# Side-chain requirements of a minibinder directed at RsfS

The target was RsfS from Chlamydiota, a ribosomal silencing factor of a family that keeps the bacterial ribosomal subunits from joining. The site addressed by the binder combined a face of β-sheet with adjoining helical and loop segments, presenting aliphatic and aromatic side chains alongside several acidic ones.

Target sequence: MDPIELINIIAQIIYDKKGFNILALDVKGISSITDYLIIAEGSVERHVKAISNEIIEELKKLKEMPLQVEGRVDADWIVIDYLNVMVHLFKPEMRELYALERLWSEGKIIDLKIKVENQA

Starting sequence of the 68-residue helical minibinder: SERLRELRRIFIQALPHVVLLFAEGAARSDDVPEVARRARRILDGYVEAAVDEGEFSPEELAEFIRQN

The predicted pose of the binder on its target:
Amino acid sequence: MDPIELINIIAQIIYDKKGFNILALDVKGISSITDYLIIAEGSVERHVKAISNEIIEELKKLKEMPLQVEGRVDADWIVIDYLNVMVHLFKPEMRELYALERLWSEGKIIDLKIKVENQA
Amino acid sequence: SERLRELRRIFIQALPHVVLLFAEGAARSDDVPEVARRARRILDGYVEAAVDEGEFSPEELAEFIRQN
């Protein structure tokens, strides 16, 4: 699947599951391991885990499988590795502590195509 | 492949340490983008060392990071 299409699908799933502060970065040329980062929050560990499960389940229907998933036990920080796209889900305190968007601030922000009008 | 998965785990497992180095450097510098570039270089160094030498498994790198 086209990485930009995948990013928008993932972002929509996060939004629909009430995840927030959703940011996508193009890190080609500044990261050796991936091309795109998605960074988002859930309100508490259970919410972070629920968002991660929804992403994995919905993408499986599209035959997109992660290479690996890290951090699901504690769920204060979950990484879902889709190779060219890495998804980082945090509870708010951990998002602030890790500040990945500052570490990769030289990345290009991707305009997300999230459909918010359907969320009345 | 298993080797690709292992290298990517090294990257993920190094993030807590590198994030701390970045935070400390950023708190003491006017040039936060440069601190970020140096922190990212350190992160890449862990992955490169594991690839070039075969010296470290993912567990060995994680243990080294926790102890240092």

All structures and effects on binding described here were computed by prediction, not measured at the bench.

In the starting model, the binder's first helix lay across the site, running from target Leu67 and Asp81 past Trp77 to Leu103. The second helix approached target Ser32, Leu103, Trp104 and Glu106. Each variant was built on, and compared with, the best design up to that point, called the current lead.

## 1. Val19Ser

Val19Ser was expected to improve binding. The valine, in the first helix, had rested against target Tyr98. Serine kept that contact, and the neighbouring binder Leu20 now reached target Leu97. A smaller side chain may have let this part of the helix settle closer to the target. The change was carried forward.

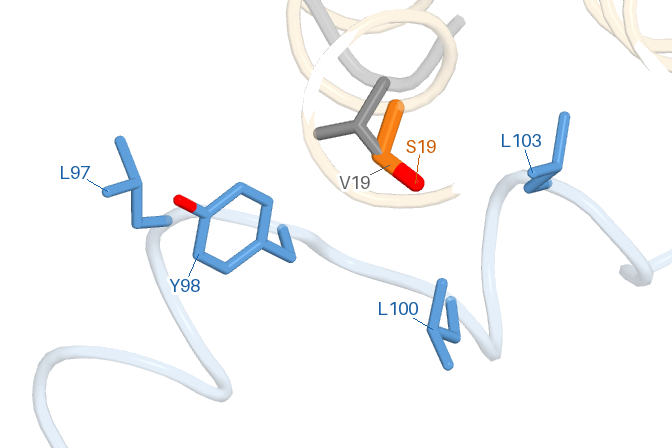
Val19Ser beside target Leu97, Tyr98, Leu100 and Leu103, with the old side chain in gray, the new one in orange and target residues in blue. Each close-up shows one of several predicted models, with close polar atoms joined by dashes; the text follows the consensus of the predictions, so the two can differ.

## 2. Glu60Gly

Relative to the current lead, Glu60Gly strengthened the predicted association with the target. Position 60 lay in the third helix, where neither residue made a lasting contact with RsfS. Elsewhere, binder Leu15 gained contact with target Leu100, while binder Arg5 lost contact with target Gln68. These distant shifts offered no clear explanation for the gain. Gly60 joined Ser19 in the current lead.

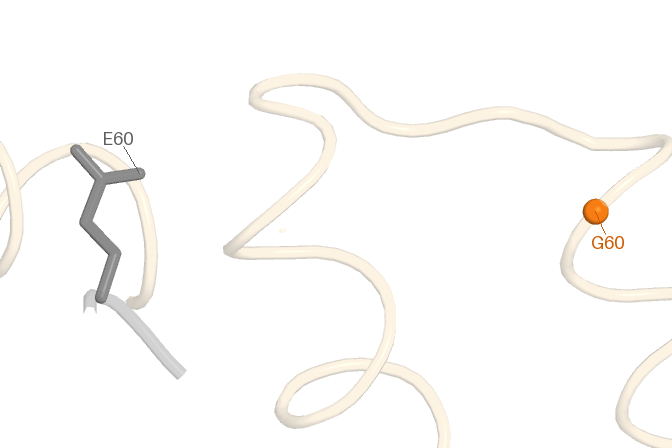
Glu60Gly, with the old binder superimposed on the new pose and no target residue near enough to be drawn.

## 3. Phe11Tyr/Pro16Lys/Ala36Ser

Following Phe11Tyr/Pro16Lys/Ala36Ser, the target was predicted to be bound less well than by the current lead. In the first helix, Tyr11 kept the phenylalanine's contact with target Ile33 but lost target Trp104, as did binder Leu15 and Leu43. Lys16 stayed against target Trp77 and hydrogen-bonded to its backbone, but gave up target Tyr98. In the second helix, Ser36 met target Leu103 as alanine had. Poorer coverage of the target's aromatic rings was a plausible cause, although this variant alone could not assign it to one change. The set was dropped.

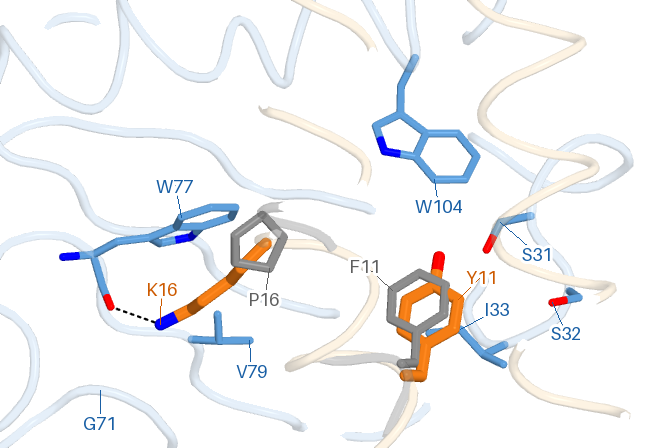
Pro16Lys and Phe11Tyr among target residues including Ile33, Trp77, Val79 and Trp104.

## 4. Ala23Arg

Ala23Arg was expected to leave binding essentially as it was. The alanine, in the first helix, had only grazed target Leu97. Arginine hydrogen-bonded to the backbone of target Glu96 and Leu97 and lay against Ala99, while binder Arg40 gained a hydrogen bond to the backbone of target Ile30. However, the new positive charge sat near target Arg102, and repulsion may have offset these gains. Alanine was retained.

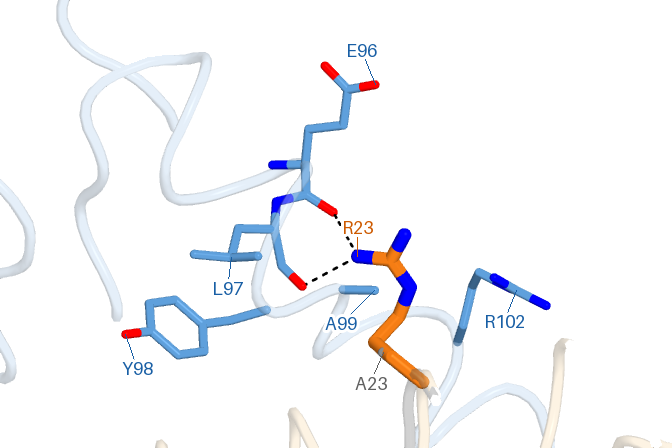
Ala23Arg beside target Glu96, Leu97, Tyr98, Ala99 and Arg102.

## 5. Val32Gln

Relative to the current lead, Val32Gln weakened the modelled association. The valine, in the second helix, had made marginal contact with target Arg102, and glutamine formed a hydrogen bond to that residue. The contacts therefore did not explain the loss. One possibility was that an exposed hydrogen bond, which must compete with water, was worth less than the valine's contribution to the binder's own fold. The change was not kept.

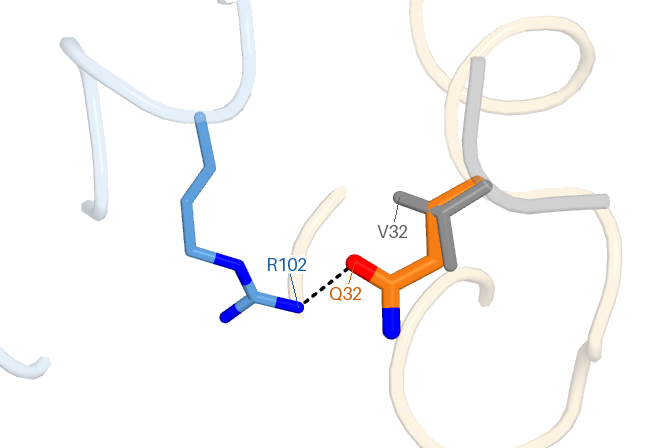
Val32Gln beside target Arg102.

## 6. Phe11Val

Following Phe11Val, the target was predicted to be held more weakly than by the current lead. Phenylalanine had spanned target Ile33 and Trp104, whereas the shorter valine reached only Ile33. Binder Arg8 also exchanged its packing against target Ile33 for Leu67, and binder Arg40 gained a hydrogen bond to the backbone of target Ile30. Hydrophobicity alone seemed insufficient at position 11, where the side chain probably had to extend to the tryptophan. Phe11 stayed.

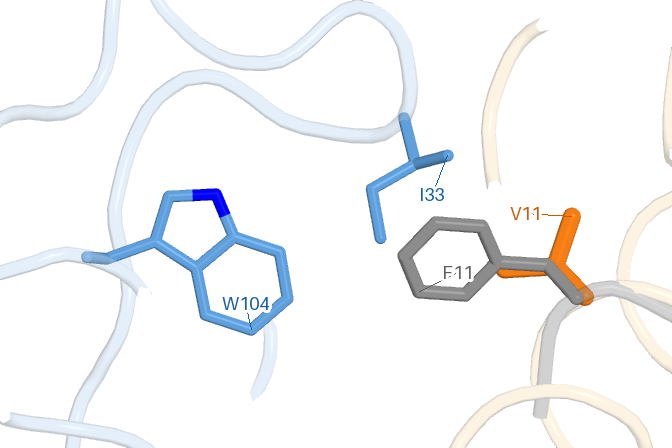
Phe11Val with target Ile33 and Trp104.

## 7. Leu4Tyr

Leu4Tyr was expected to make little difference to binding. In the current lead, this leucine near the start of the first helix merely brushed target Leu83. Tyrosine made similarly faint contact with target Ile33 and Leu83. The larger ring apparently buried little additional surface, and the change was not adopted.

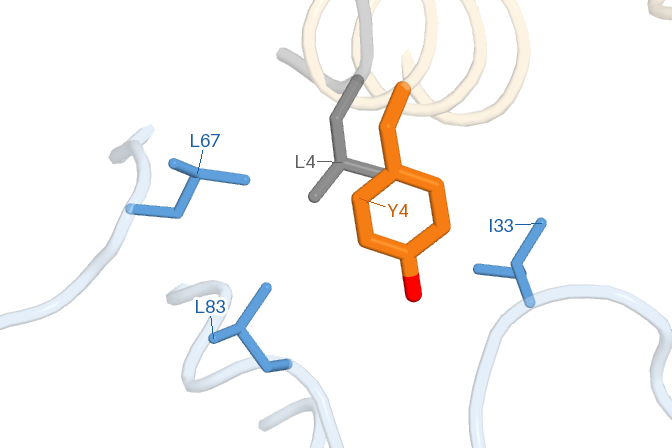
Leu4Tyr near target Ile33, Leu67 and Leu83.

## 8. Phe11Tyr/Ile12Trp/Pro16His

Compared with the current lead, Phe11Tyr/Ile12Trp/Pro16His weakened the computed association. Tyr11 again lost target Trp104, and His16 kept target Trp77 but not Tyr98. Binder Ile12 had sat on the target's sheet against Gln68, Glu70, Val79 and Met86. Tryptophan, despite its size, retained only Glu70 and Val79, suggesting a poorer fit. Binder Leu4 and Arg8 gained contact with target Leu67, but every changed position had lost some packing, so none could be singled out. The variant was set aside.

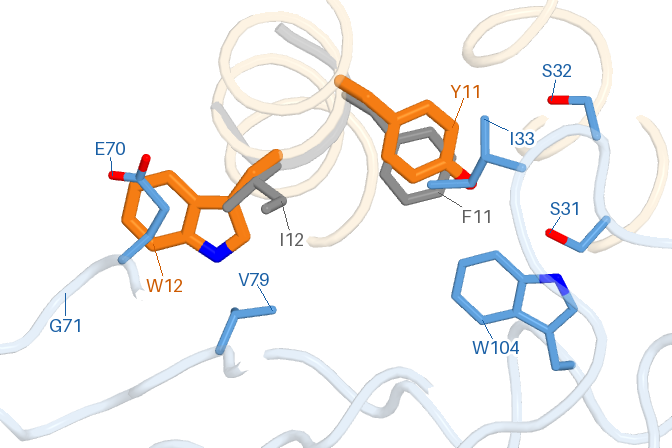
Ile12Trp and Phe11Tyr with target residues including Ile33, Glu70, Val79 and Trp104.

## 9. Arg8Leu

Following Arg8Leu, the target was predicted to be bound far more weakly than by the current lead. From the first helix, arginine had formed a salt bridge with target Asp81, hydrogen-bonded to the backbone of target Ile33 and Leu83, and lain against those same residues. The leucine variant could not be placed reliably on RsfS, so its contacts were unknown. A leucine side chain offers neither charge nor hydrogen-bond donors, and leaving this polar site without a partner probably removed an anchor of the complex. The change was rejected.

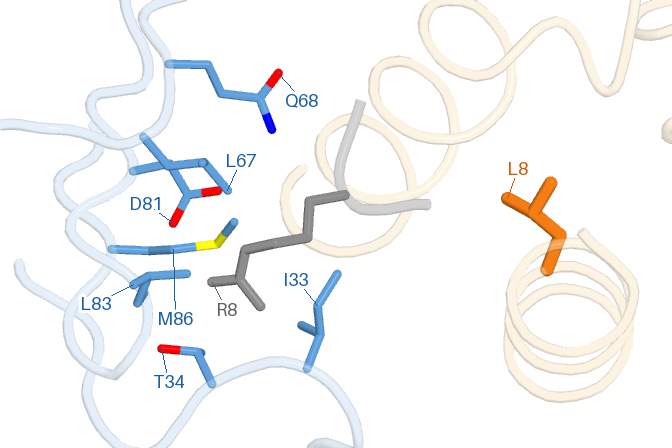
Arg8Leu, superimposed on the earlier design's pose, near target residues including Ile33, Asp81, Leu83 and Met86.

## 10. Arg8Thr/Phe11Leu/Phe22Trp

Arg8Thr/Phe11Leu/Phe22Trp was expected to weaken binding greatly. Thr8 touched and hydrogen-bonded to target Asp81, but lacked the salt bridge and the backbone hydrogen bonds. Leu11 kept target Ile33 and traded Trp104 for Met86, which binder Ile12 no longer reached. Further along the helix, Trp22 preserved the phenylalanine's contacts with target Arg102 and Leu103 and added Ala99. The single changes at positions 8 and 11 suggested that both losses contributed here, while the effect of Trp22 remained unresolved. None was retained.

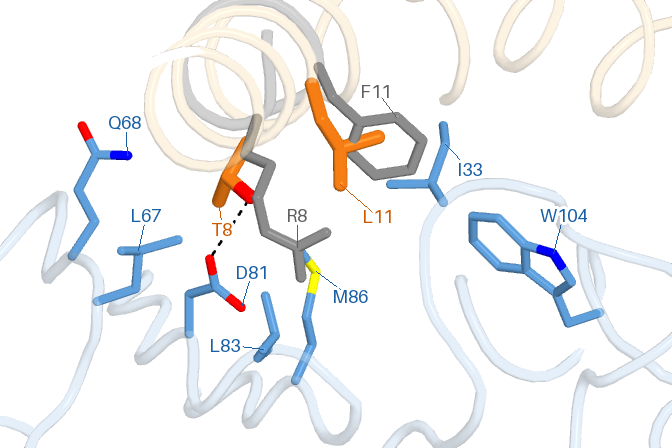
Arg8Thr and Phe11Leu with target residues including Ile33, Asp81, Met86 and Trp104.

## 11. Phe22Met/Pro33Tyr/Arg40Tyr

Relative to the current lead, Phe22Met/Pro33Tyr/Arg40Tyr sharply weakened the predicted association, and no dependable arrangement of the complex emerged. Binder Phe22 had covered target Arg102 and Leu103, whereas binder Pro33, in the second helix, had no persistent target partner. Arg40, in that same helix, had paired with target Glu106, hydrogen-bonded to the backbone of Leu103, and leaned on Leu103 and Trp104. Replacing both the ring and the charge may have undone the grip on this region, though an effect of Tyr33 on the binder's fold could not be excluded. The variant was discarded.

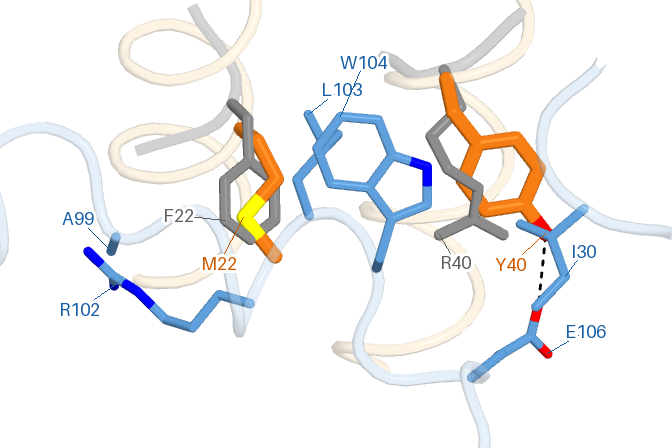
Arg40Tyr and Phe22Met with target residues including Arg102, Leu103, Trp104 and Glu106.

## 12. Arg40Thr

Following Arg40Thr, the target was modelled as less well bound than by the current lead. Threonine still touched target Leu103 and Trp104, and binder Phe11 gained contact with target Met86. Gone were the salt bridge to target Glu106 and the hydrogen bond to the Leu103 backbone. Because the nonpolar contacts survived, the result pointed to the arginine's charged tip as the valuable feature. Arg40 was kept.

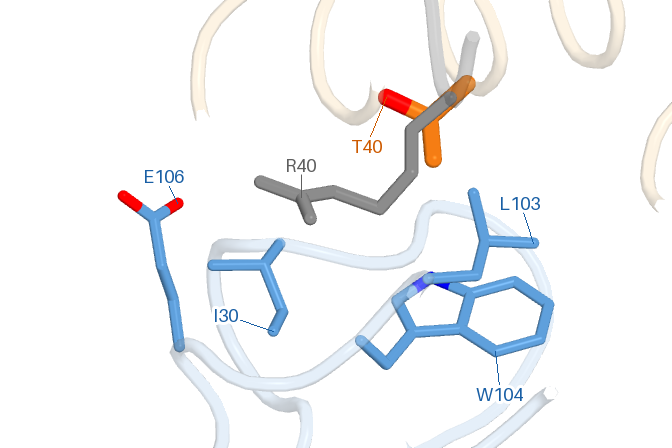
Arg40Thr beside target Ile30, Leu103, Trp104 and Glu106.

## 13. Arg8Leu/Ile12Gln/Ala36Ser

Arg8Leu/Ile12Gln/Ala36Ser was expected to weaken binding severely, and the binder's placement was too uncertain for contacts to be read. The variant removed the partner of target Asp81. It also put polar side chains where Ile12 had covered target Val79 and Met86, and where Ala36 had met target Leu103. Since Arg8Leu alone had produced a similarly large predicted loss, little could be inferred about the other changes. The current lead stood.

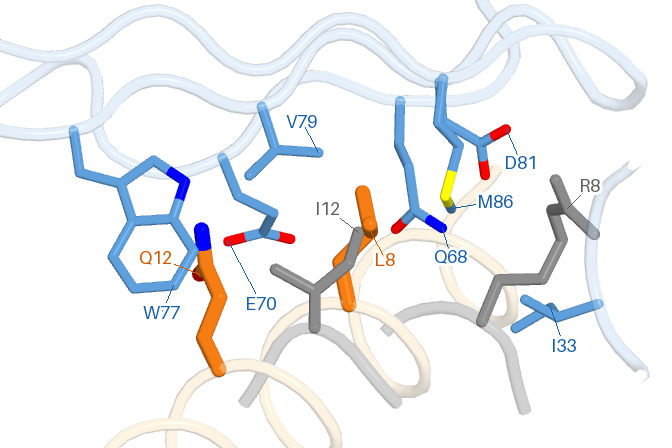
Arg8Leu and Ile12Gln, overlaid on the earlier design's pose, with target residues including Glu70, Val79, Asp81 and Met86.

## 14. Pro16Lys

Relative to the current lead, Pro16Lys weakened the computed association. Proline had fitted against target Trp77 and Tyr98, while lysine kept only Trp77. A new contact between binder Asp44 and target Ser32 did not compensate. Although proline usually disturbs a helix, its compact ring stacks well on aromatic side chains. That fit probably mattered here, since every variant with lysine or histidine at this position lost Tyr98. Proline was retained.

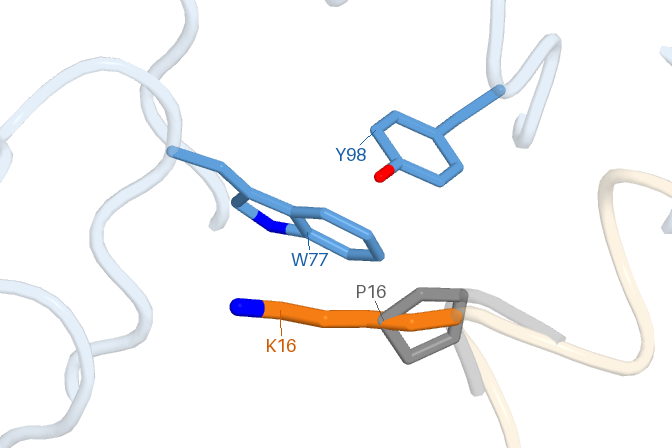
Pro16Lys beside target Trp77 and Tyr98.

## 15. Arg40Val

Following Arg40Val, the target was predicted to be bound less tightly than by the current lead. Like threonine, valine preserved contact with target Leu103 and Trp104 but lost the Glu106 salt bridge and the backbone hydrogen bond. Binder Phe11 again picked up target Met86. The agreement between polar and nonpolar residues of similar shape suggested that position 40 needed reach and positive charge. The change was dropped.

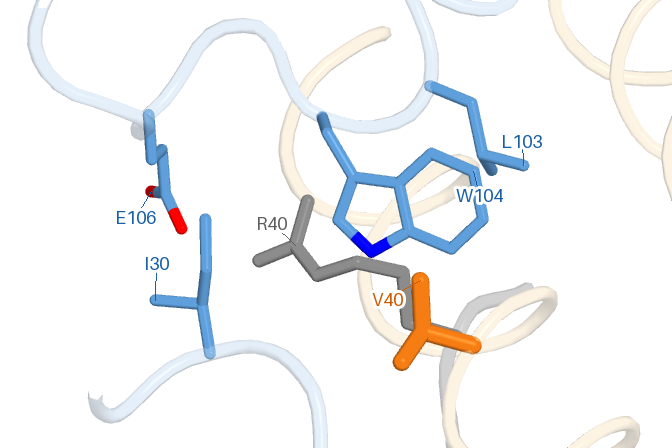
Arg40Val beside target Ile30, Leu103, Trp104 and Glu106.

## 16. Leu4Arg/Leu7Arg/Arg8Phe

Leu4Arg/Leu7Arg/Arg8Phe was expected to improve binding. Where leucine had scarcely reached the target, Arg4 took over the role of Arg8 from one helical turn away. It formed the salt bridge with target Asp81, hydrogen-bonded to the backbone of Ile33 and Leu83, and lay against Ile33, Leu67 and Leu83. Arg7 maintained the former leucine's contact with target Ile33 and added a hydrogen bond to the backbone of target Ser32. Phe8 spread over the target's sheet, meeting Gln68, Glu70, Val79, Asp81 and Met86.

The rest of the helix adjusted. Binder Ile12 left target Glu70 and Met86 and gained Trp77, binder Arg5 regained target Gln68, and binder Ser19 hydrogen-bonded to the backbone of target Tyr98. Binder Leu20 lost target Leu97.

The contrast with Arg8Leu suggested that the site around Asp81 needed an arginine but could accept it from another position, freeing position 8 for aromatic packing. No variant isolated these changes, so the gain belonged to the set, which was carried forward whole.

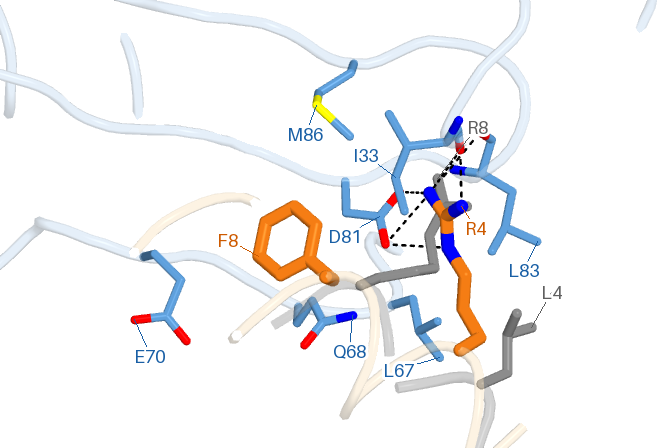
Arg8Phe and Leu4Arg with target residues including Ile33, Gln68, Glu70, Asp81, Leu83 and Met86.

## The final design and the preferences of RsfS

The best design overall carried Leu4Arg/Leu7Arg/Arg8Phe/Val19Ser/Glu60Gly. It was predicted to bind far better than the starting design, and its interface was modelled with confidence.

Final sequence: SERRRERFRIFIQALPHVSLLFAEGAARSDDVPEVARRARRILDGYVEAAVDEGEFSPEGLAEFIRQN

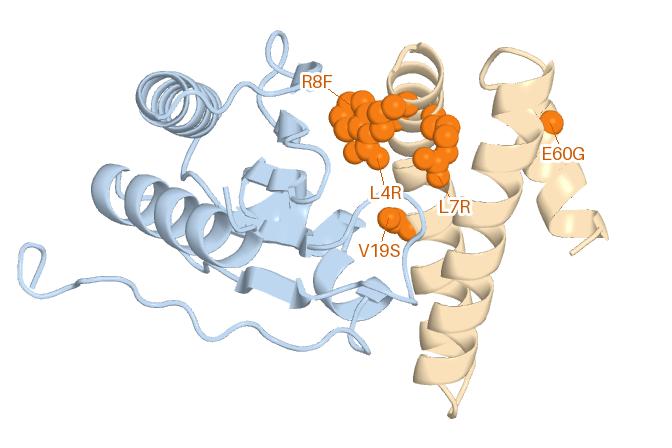
The whole final complex, with the target in pale blue, the binder in pale orange and side chains that differ from the start as orange spheres.

The predictions favored a largely hydrophobic binder face anchored by arginines. One arginine engaged target Asp81 and the backbone of Ile33 and Leu83, from binder position 8 or, in the best design, from position 4 alongside Arg7 and Phe8. Another, at position 40, engaged target Glu106 and the Leu103 backbone. Between them, the models preferred phenylalanine at position 11 to span target Ile33 and Trp104, proline at 16 against target Trp77 and Tyr98, and a small serine at 19. Binder Ile12 and Phe22 supplied further nonpolar contact, although neither was varied alone, and Gly60 was favored for reasons the interface did not reveal.

The predictions disfavored leaving target Asp81 without an arginine, shortening position 40, or losing contact with the target's aromatic rings at positions 11 and 16. Extra hydrogen bonds from positions 23 and 32, near target Arg102, brought no predicted benefit. The arginines that the models favored most combined a complementary charge with backbone hydrogen bonding and close packing.